# Reading a minibinder interface through its mutations

The target is an Apea-like HEPN domain-containing protein from Burkholderiales, possibly a single domain of it: MPLINPFSTLAVPKELVVEFLGCFARCEYAMKASTYARDDHGIAAAAWQRLANDAGAWVQVQAGTPLDEAIELLTTAPPRLQSFGGGWQAVPLRGGHRLAQAIDAAVRVRHNLFHGGKHAPEAAPGRDAALVNAALVLVTAVVDQCPGDLRDAYNGA

Our starting minibinder has 92 residues: SLEEVLDKEGVSKENKEFIIKLVKKVFGGKDLSKDEAKEIMYEVQIHFDDYDIYIKYYSIDENGPNYNEEFKKLMEYFLKNHAPEAFDYINQ

A model of the two together, with the target as the first chain:
């Protein structure tokens, strides 16, 4: 029996998955080339929690915009984490303020998508796609509005 | 002193300052409130972004009779992984 197409069991459109993971990976590349790099036992890592903490000072969120709606979804109905032995569990978001919690949720969306948790039935139709889209909107806005070197690193070579 | 131990081992200034603060707050002899423990965990995440530690923190029964003891054990585990010289210091 041949291997199945790995996208055939995802509830999220393949094009949205590719766009989100591409944007997220580019953002991590930019973070490592900016002041948002951190040292993880000698290995370069993206300092997502520091970025999330800082973003409250400079991300502008207008009521009723797609960004506001993305933050609302991510914080009020956040992605769950896959349980050992089966099922999914709610885990509180990290972060000291609403925007930081939304960014932590977006990182969790990437975690769940990349680490295989989204190939089993678990959510209402359309929820997984809505979470991925919200995470994409948020990460894009954070990078676009970030002062200093992050945006330039994202756009540069 | 803890500062001297961390200096001898070449710990960065930023990590030294945070580890000293953490040890004083957690292992300084007073029980922490749940809000104080949550604040410490938030700071751990800002500096170290260690998701395994966060998940273990969340797994502690917030209303259990051993909450403070379990939180202290978790912070010892954190120090063992990220600042073993501080772990040794608090366990001498």
């Amino acid at each position: 029996m041949p291997l199945i197409n790995p996208f055939s069991t995802l509830a999220v459109p393949k094009e949205l998955v590719v766009e989100f993971l591409g944007c997220f990976a580019r953002c991590e590349y930019a973070m490592k080339a900016s002041t948002y790099a951190r040292d993880d036992h000698g290995i370069a890592a993206a300092a997502w929690q520091r970025l999330a903490n800082d973003a409250g000072a400079w991300v502008q969120v207008q009521a009723g915009t797609p960004l506001d709606e993305a933050i609302e979804l991510l914080t009020t109905a956040p992605p769950r984490l896959q349980s050992f032995g089966g099922g999914w569990q709610a885990v509180p978001l990290r972060g000291g303020h609403r925007l930081a919690q939304a960014i932590d949720a977006a990182v969790r969306v990437r975690h769940n998508l990349f680490h295989g948790g989204k190939h089993a039935p678990e959510a209402a139709p359309g929820r997984d796609a809505a979470l991925v889209n919200a995470a994409l909107v948020l990460v894009t806005a954070v990078v676009d509005q970030c002062p200093g070197d992050l945006r330039d690193a994202y756009n540069g070579a | 002193s803890l500062e001297e131990v961390l200096d001898k081992e070449g710990v960065s200034k930023e990590n030294k300052e945070f580890i000293i603060k953490l040890v004083k707050k957690v292992f300084g002899g007073k029980d922490l409130s749940k809000d104080e423990a949550k604040e410490i965990m938030y700071e751990v995440q800002i500096h170290f972004d260690d998701y395994d530690i966060y998940i273990k923190y969340y797994s502690i029964d917030e209303n259990g009779p051993n909450y403070n003891e379990e939180f202290k054990k978790l912070m010892e585990y954190f120090l063992k992984n990220h600042a073993p010289e501080a772990f040794d210091y608090i366990n001498q």

The target site includes a loop from Val91 to Gly96, helical residues Gln49, Arg50, Asn53 and Arg108, strand residues Arg38 and Leu81, and His41 in another loop. The binder faces it mainly with helices 3 and 4. All structures and binding effects here are computed, not measured.

Each design mutates the baseline, the best binder so far.

## Design 1: glutamate in place of Lys80

Problem: True or false: glutamate in place of Lys80 strengthens predicted binding.

Solution: False; predicted binding weakens. Lys80, in helix 5, has no steady target contact, yet reversing its charge leaves the binder's placement uncertain. The contacts do not explain this.

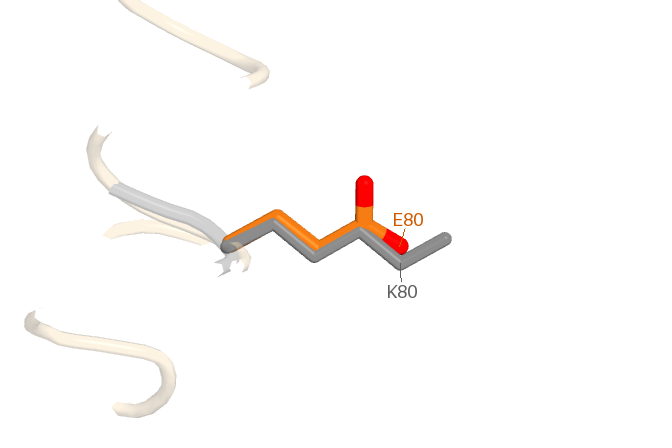
Glutamate (orange) replaces Lys80 (gray), overlaid on the baseline pose, with no target residue (blue elsewhere) near enough to draw. In every panel, a dashed line is a polar contact in that particular model; the description keeps to bonds found in a majority of the models.

## Design 2: glutamine in place of Tyr54

Problem: With glutamine in place of Tyr54, does predicted binding go down?

Solution: Yes, it goes down. Tyr54, in helix 4, hydrogen-bonds to the target's Pro92 backbone and lies against its Arg94. The variant cannot be placed reliably; glutamine probably lacks the ring's reach and flat surface.

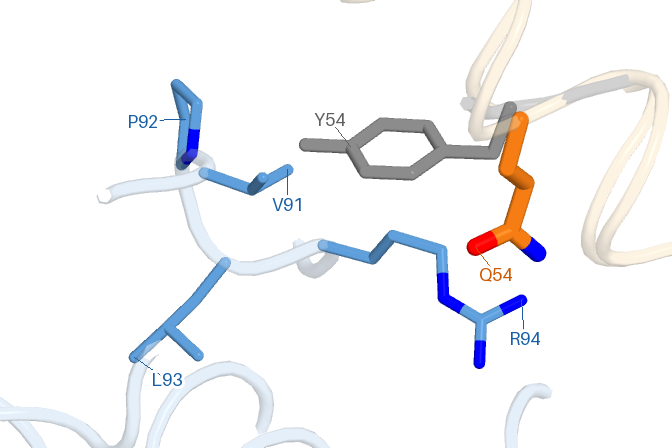
Glutamine replaces Tyr54, overlaid beside target Pro92 and Arg94.

## Design 3: tryptophan in place of Asp49

Problem: Does tryptophan in place of Asp49 enhance predicted affinity?

Solution: No, predicted affinity is diminished. Asp49, between helices 3 and 4, forms a salt bridge with target Arg94 and touches target Arg38 and Gln49. Tryptophan removes the charge and adds bulk, plausibly why no dependable pose emerges.

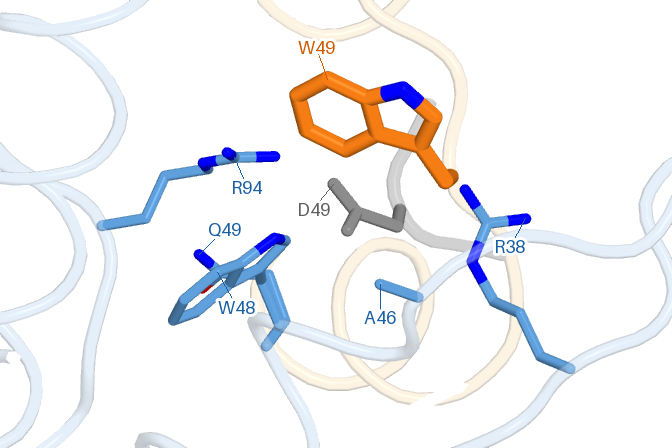
Tryptophan replaces Asp49, overlaid beside target Arg38, Gln49 and Arg94.

## Design 4: histidine in place of Ile46

Problem: True or false: histidine in place of Ile46 improves modelled binding.

Solution: False; modelled binding gets weaker. Ile46, in helix 3, rests against target Asn53. Histidine's rigid ring may fit that spot poorly, and the docking becomes uncertain.

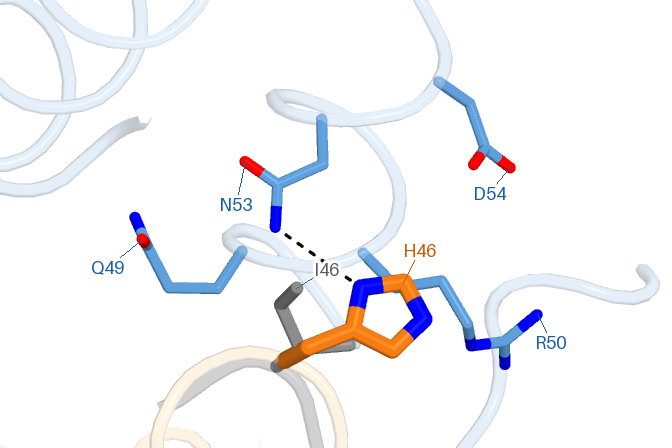
Histidine replaces Ile46 near target Arg50 and Asn53.

## Design 5: glutamine in place of Tyr54, tryptophan in place of Tyr58

Problem: With glutamine at 54 and tryptophan at 58, does predicted binding fall?

Solution: Yes, it falls. Both helix 4 tyrosines contact target Pro92, and the variant has no reliable placement. Gln54 is already unfavorable alone, so tryptophan's own effect is unknown.

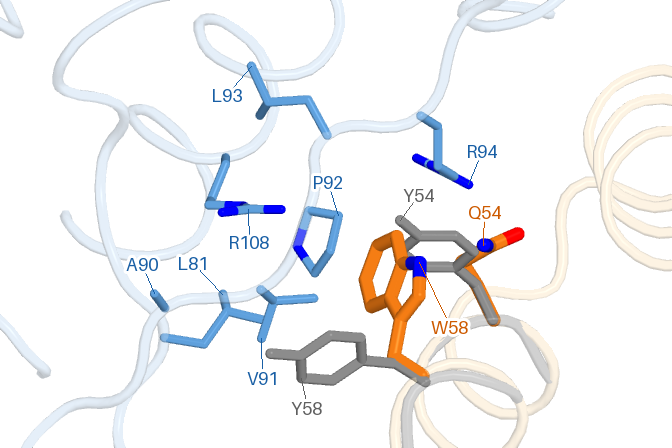
Gln54 and Trp58 replace tyrosines, overlaid beside target Val91, Pro92 and Arg94.

## Design 6: valine in place of Ile55

Problem: Does valine in place of Ile55 raise computed affinity?

Solution: No, computed affinity is comparable, and the baseline stays. Ile55, in helix 4, touches target Val91. Valine, one carbon smaller, loses that steady hydrophobic contact, which apparently contributes little.

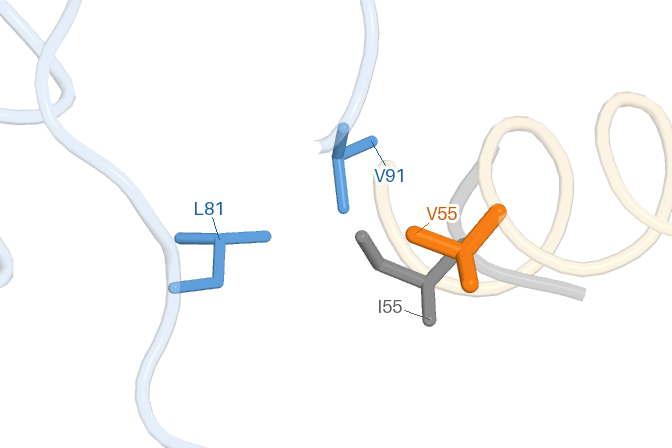
Valine replaces Ile55 near target Leu81 and Val91.

## Design 7: asparagine in place of Tyr42

Problem: True or false: asparagine in place of Tyr42 strengthens predicted binding.

Solution: True, predicted binding improves, and Asn42 joins the baseline. Tyr42, in helix 3, hydrogen-bonds to target Asn53 and lies against target Gly95 and Gly96. Asparagine only grazes those glycines. Lost contacts do not explain a gain, though a smaller residue may let the target loop settle more comfortably.

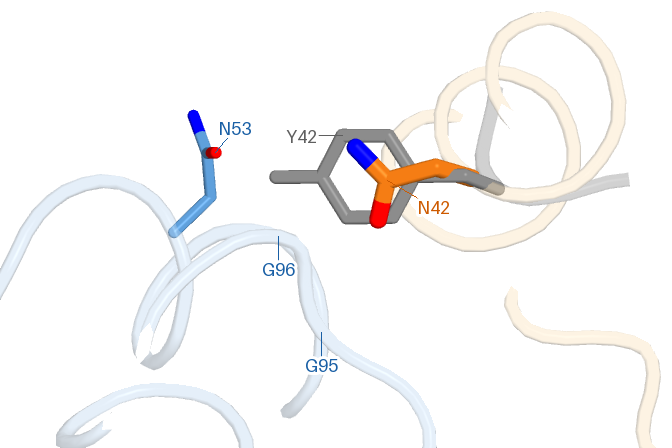
Asparagine replaces Tyr42 near target Asn53, Gly95 and Gly96.

## Design 8: phenylalanine in place of Tyr51, aspartate in place of Tyr54

Problem: With phenylalanine at 51 and aspartate at 54, does modelled binding drop?

Solution: Yes, it drops sharply. In helix 4, Tyr51 packs against target Leu81 and Arg94, while Tyr54 holds target Pro92 and Arg94. The variant's pose is unresolved. Losing the hydroxyl at 51, the ring at 54, or both could be responsible.

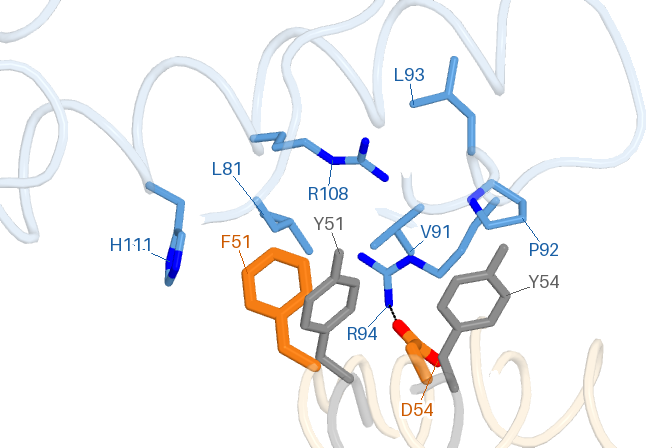
Phe51 and Asp54 replace tyrosines near target Leu81, Pro92, Arg94 and Arg108.

## Design 9: asparagine in place of Gln45, lysine in place of Asp49

Problem: Do asparagine at 45 and lysine at 49 enhance predicted affinity?

Solution: No, predicted affinity is greatly diminished. Gln45, in helix 3, hydrogen-bonds to target Arg94, which also pairs with the binder's Asp49. Asparagine shortens the reach, and lysine brings like charges together. Either could explain why no convincing complex emerges.

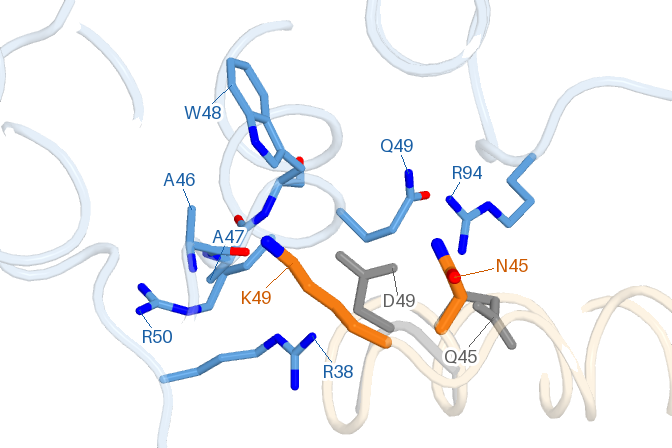
Asn45 and Lys49 replace glutamine and aspartate, overlaid beside target Gln49 and Arg94.

## Design 10: tryptophan in place of Asp49, isoleucine in place of Tyr54

Problem: True or false: tryptophan at 49 with isoleucine at 54 strengthens computed binding.

Solution: False; computed binding is far weaker. These side chains can supply neither the salt bridge to target Arg94 nor the hydrogen bond to target Pro92. The binder's position becomes uncertain, and we cannot apportion the loss.

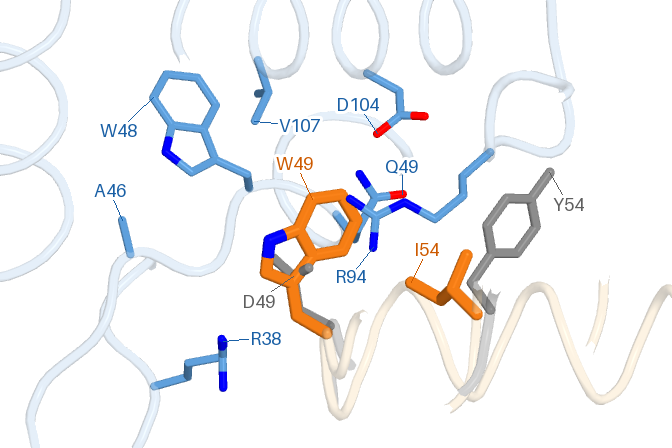
Trp49 and Ile54 replace aspartate and tyrosine, overlaid beside target Arg38, Gln49 and Arg94.

## Design 11: leucine in place of Gln45

Problem: With leucine in place of Gln45, does predicted binding go down?

Solution: Yes, a long way. Gln45 both lies against target Arg94 and hydrogen-bonds to it; with leucine, no trustworthy pose appears. Leucine is similar in size but nonpolar, suggesting that the amide matters here.

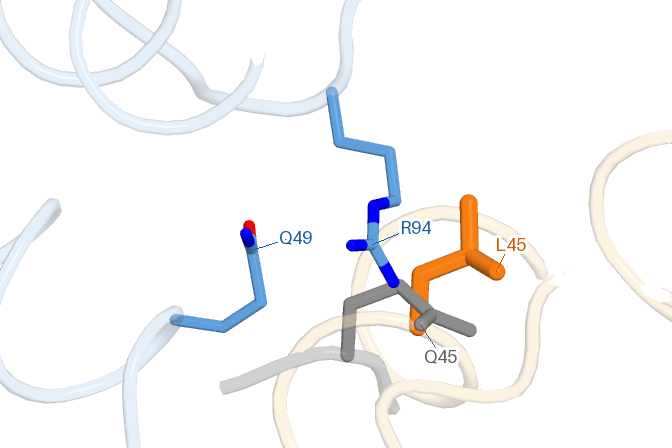
Leucine replaces Gln45 near target Gln49 and Arg94.

## Design 12: phenylalanine in place of Tyr67, proline in place of Asn68

Problem: Do phenylalanine at 67 and proline at 68 enhance modelled affinity?

Solution: No, modelled affinity is diminished. Neither helix 5 position steadily touches the target before or after, so contacts offer no explanation. Proline might disturb the helix, but it is not tested alone.

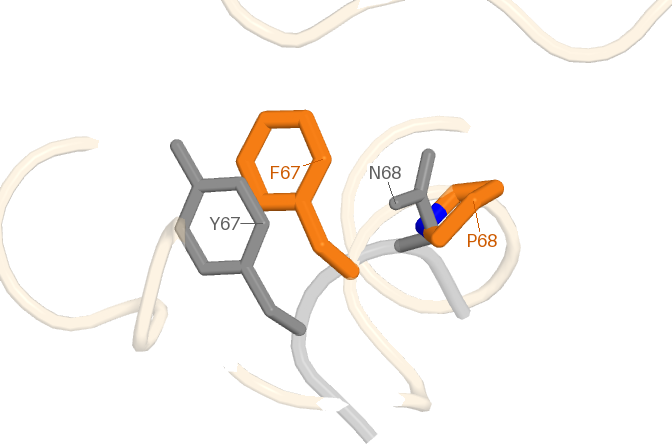
Phe67 and Pro68 replace tyrosine and asparagine, with no target residue near enough to draw.

## Design 13: phenylalanine in place of Tyr58, glutamate in place of Asn81

Problem: True or false: phenylalanine at 58 with glutamate at 81 improves predicted binding.

Solution: False; predicted binding weakens. Tyr58 touches target Val91 and Pro92, whereas phenylalanine keeps only Pro92. Position 81, in helix 5, retains its backbone hydrogen bond to target His41. These contacts do not reveal which mutation is costly.

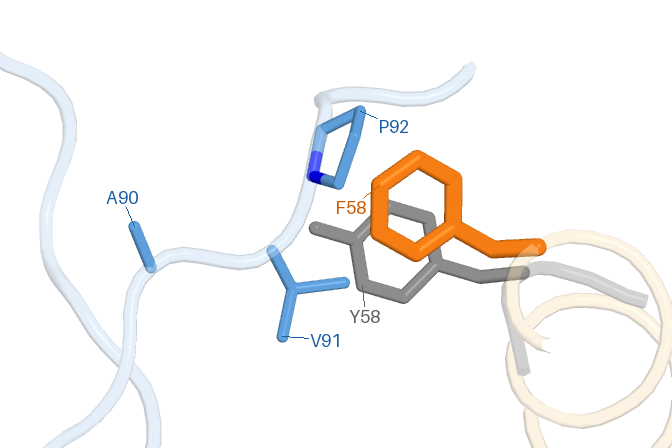
Phenylalanine replaces Tyr58 near target Val91 and Pro92.

## Design 14: valine in place of Tyr58, lysine in place of Asn81

Problem: With valine at 58 and lysine at 81, does predicted binding fall?

Solution: No, it rises greatly instead, and both mutations join the baseline. Val58 touches target Pro92, Lys81 keeps the backbone bond to target His41, and the binder's Tyr54 gains a hydrogen bond to the target's Leu93 backbone.

Valine gives up target Val91 just as phenylalanine does, so that loss cannot explain the contrast. A smaller residue may let Tyr54 settle closer, or positive charge at 81 may help; no design separates these ideas.

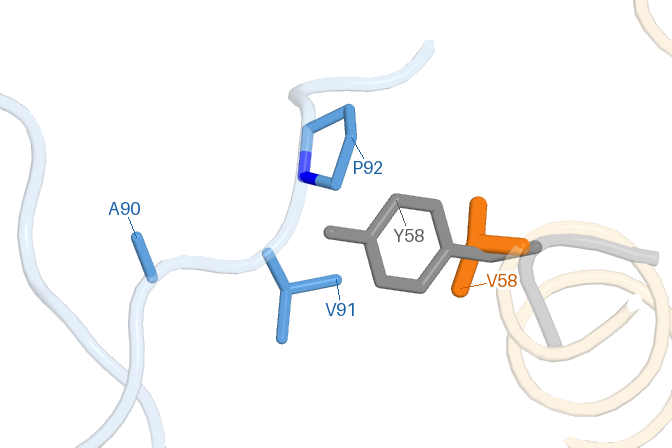
Valine replaces Tyr58 near target Val91 and Pro92.

## Design 15: methionine in place of Phe48, phenylalanine in place of Tyr54

Problem: Do methionine at 48 and phenylalanine at 54 enhance computed affinity?

Solution: No, computed affinity is diminished. Position 48, in helix 3, keeps its backbone hydrogen bond to target Arg38. Phe54 still packs against target Pro92 and Arg94 but cannot hydrogen-bond to that loop's backbone. The missing hydroxyl is a plausible cause, though methionine may contribute.

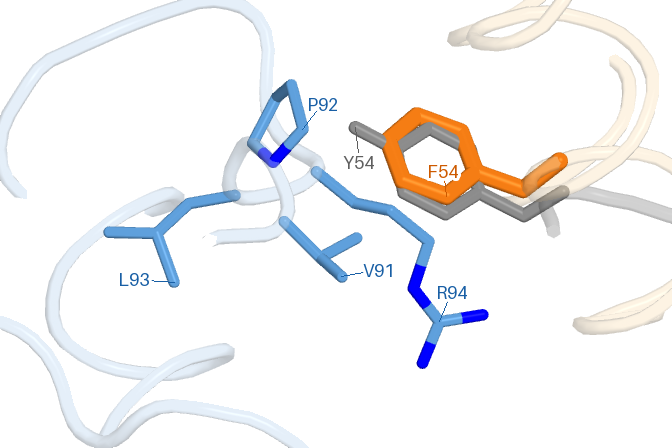
Phenylalanine replaces Tyr54 near target Pro92, Leu93 and Arg94.

## Design 16: serine in place of Ile46, glutamine in place of Phe48

Problem: True or false: serine at 46 with glutamine at 48 strengthens modelled binding.

Solution: False; modelled binding is much weaker. Ile46 packs against target Arg50 and Asn53, and serine trades this for a hydrogen bond to Asn53. Position 48 still hydrogen-bonds to target Arg38. Polar contacts apparently cannot replace the hydrophobic bulk lost at one or both positions.

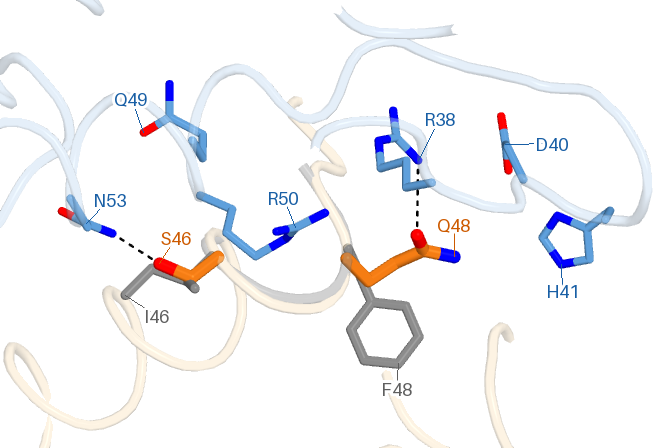
Ser46 and Gln48 replace isoleucine and phenylalanine near target Arg38, Arg50 and Asn53.

## What this target wants

The best overall is design 14, carrying Asn42, Val58 and Lys81, with a confidently modelled interface and far better predicted binding than the start: SLEEVLDKEGVSKENKEFIIKLVKKVFGGKDLSKDEAKEIMNEVQIHFDDYDIYIKYVSIDENGPNYNEEFKKLMEYFLKKHAPEAFDYINQ

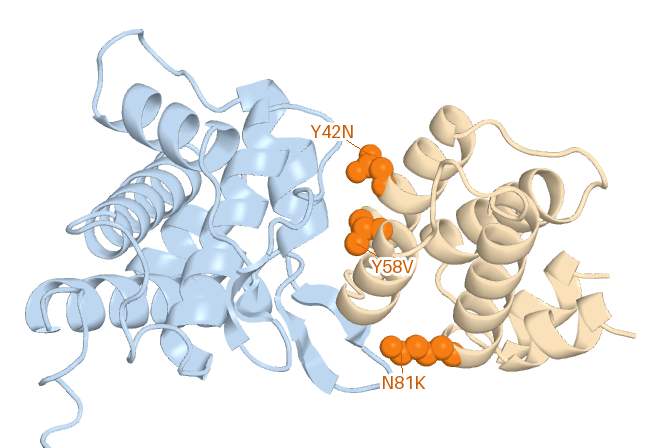
The final complex shows the target in pale blue, the binder in pale orange, and side chains changed from the start as orange spheres.

The predictions favor surrounding target Arg94 with an amide at binder position 45, a negative charge at 49 and tyrosines at 51 and 54. In the final model, Tyr54 also hydrogen-bonds to the target's Pro92 and Leu93 backbone, and Tyr51 to target Arg108, although Tyr51 is never mutated alone.

They also favor isoleucine at 46, asparagine over tyrosine at 42, and valine at 58 together with lysine at 81. Phe48 is worth retaining, though its own contribution is unresolved, while position 55 accepts isoleucine or valine. They disfavor removing the polar partners of target Arg94, replacing Tyr54, making 46 and 48 polar together, and, away from the interface, glutamate at 80 or the pairing of Phe67 with Pro68.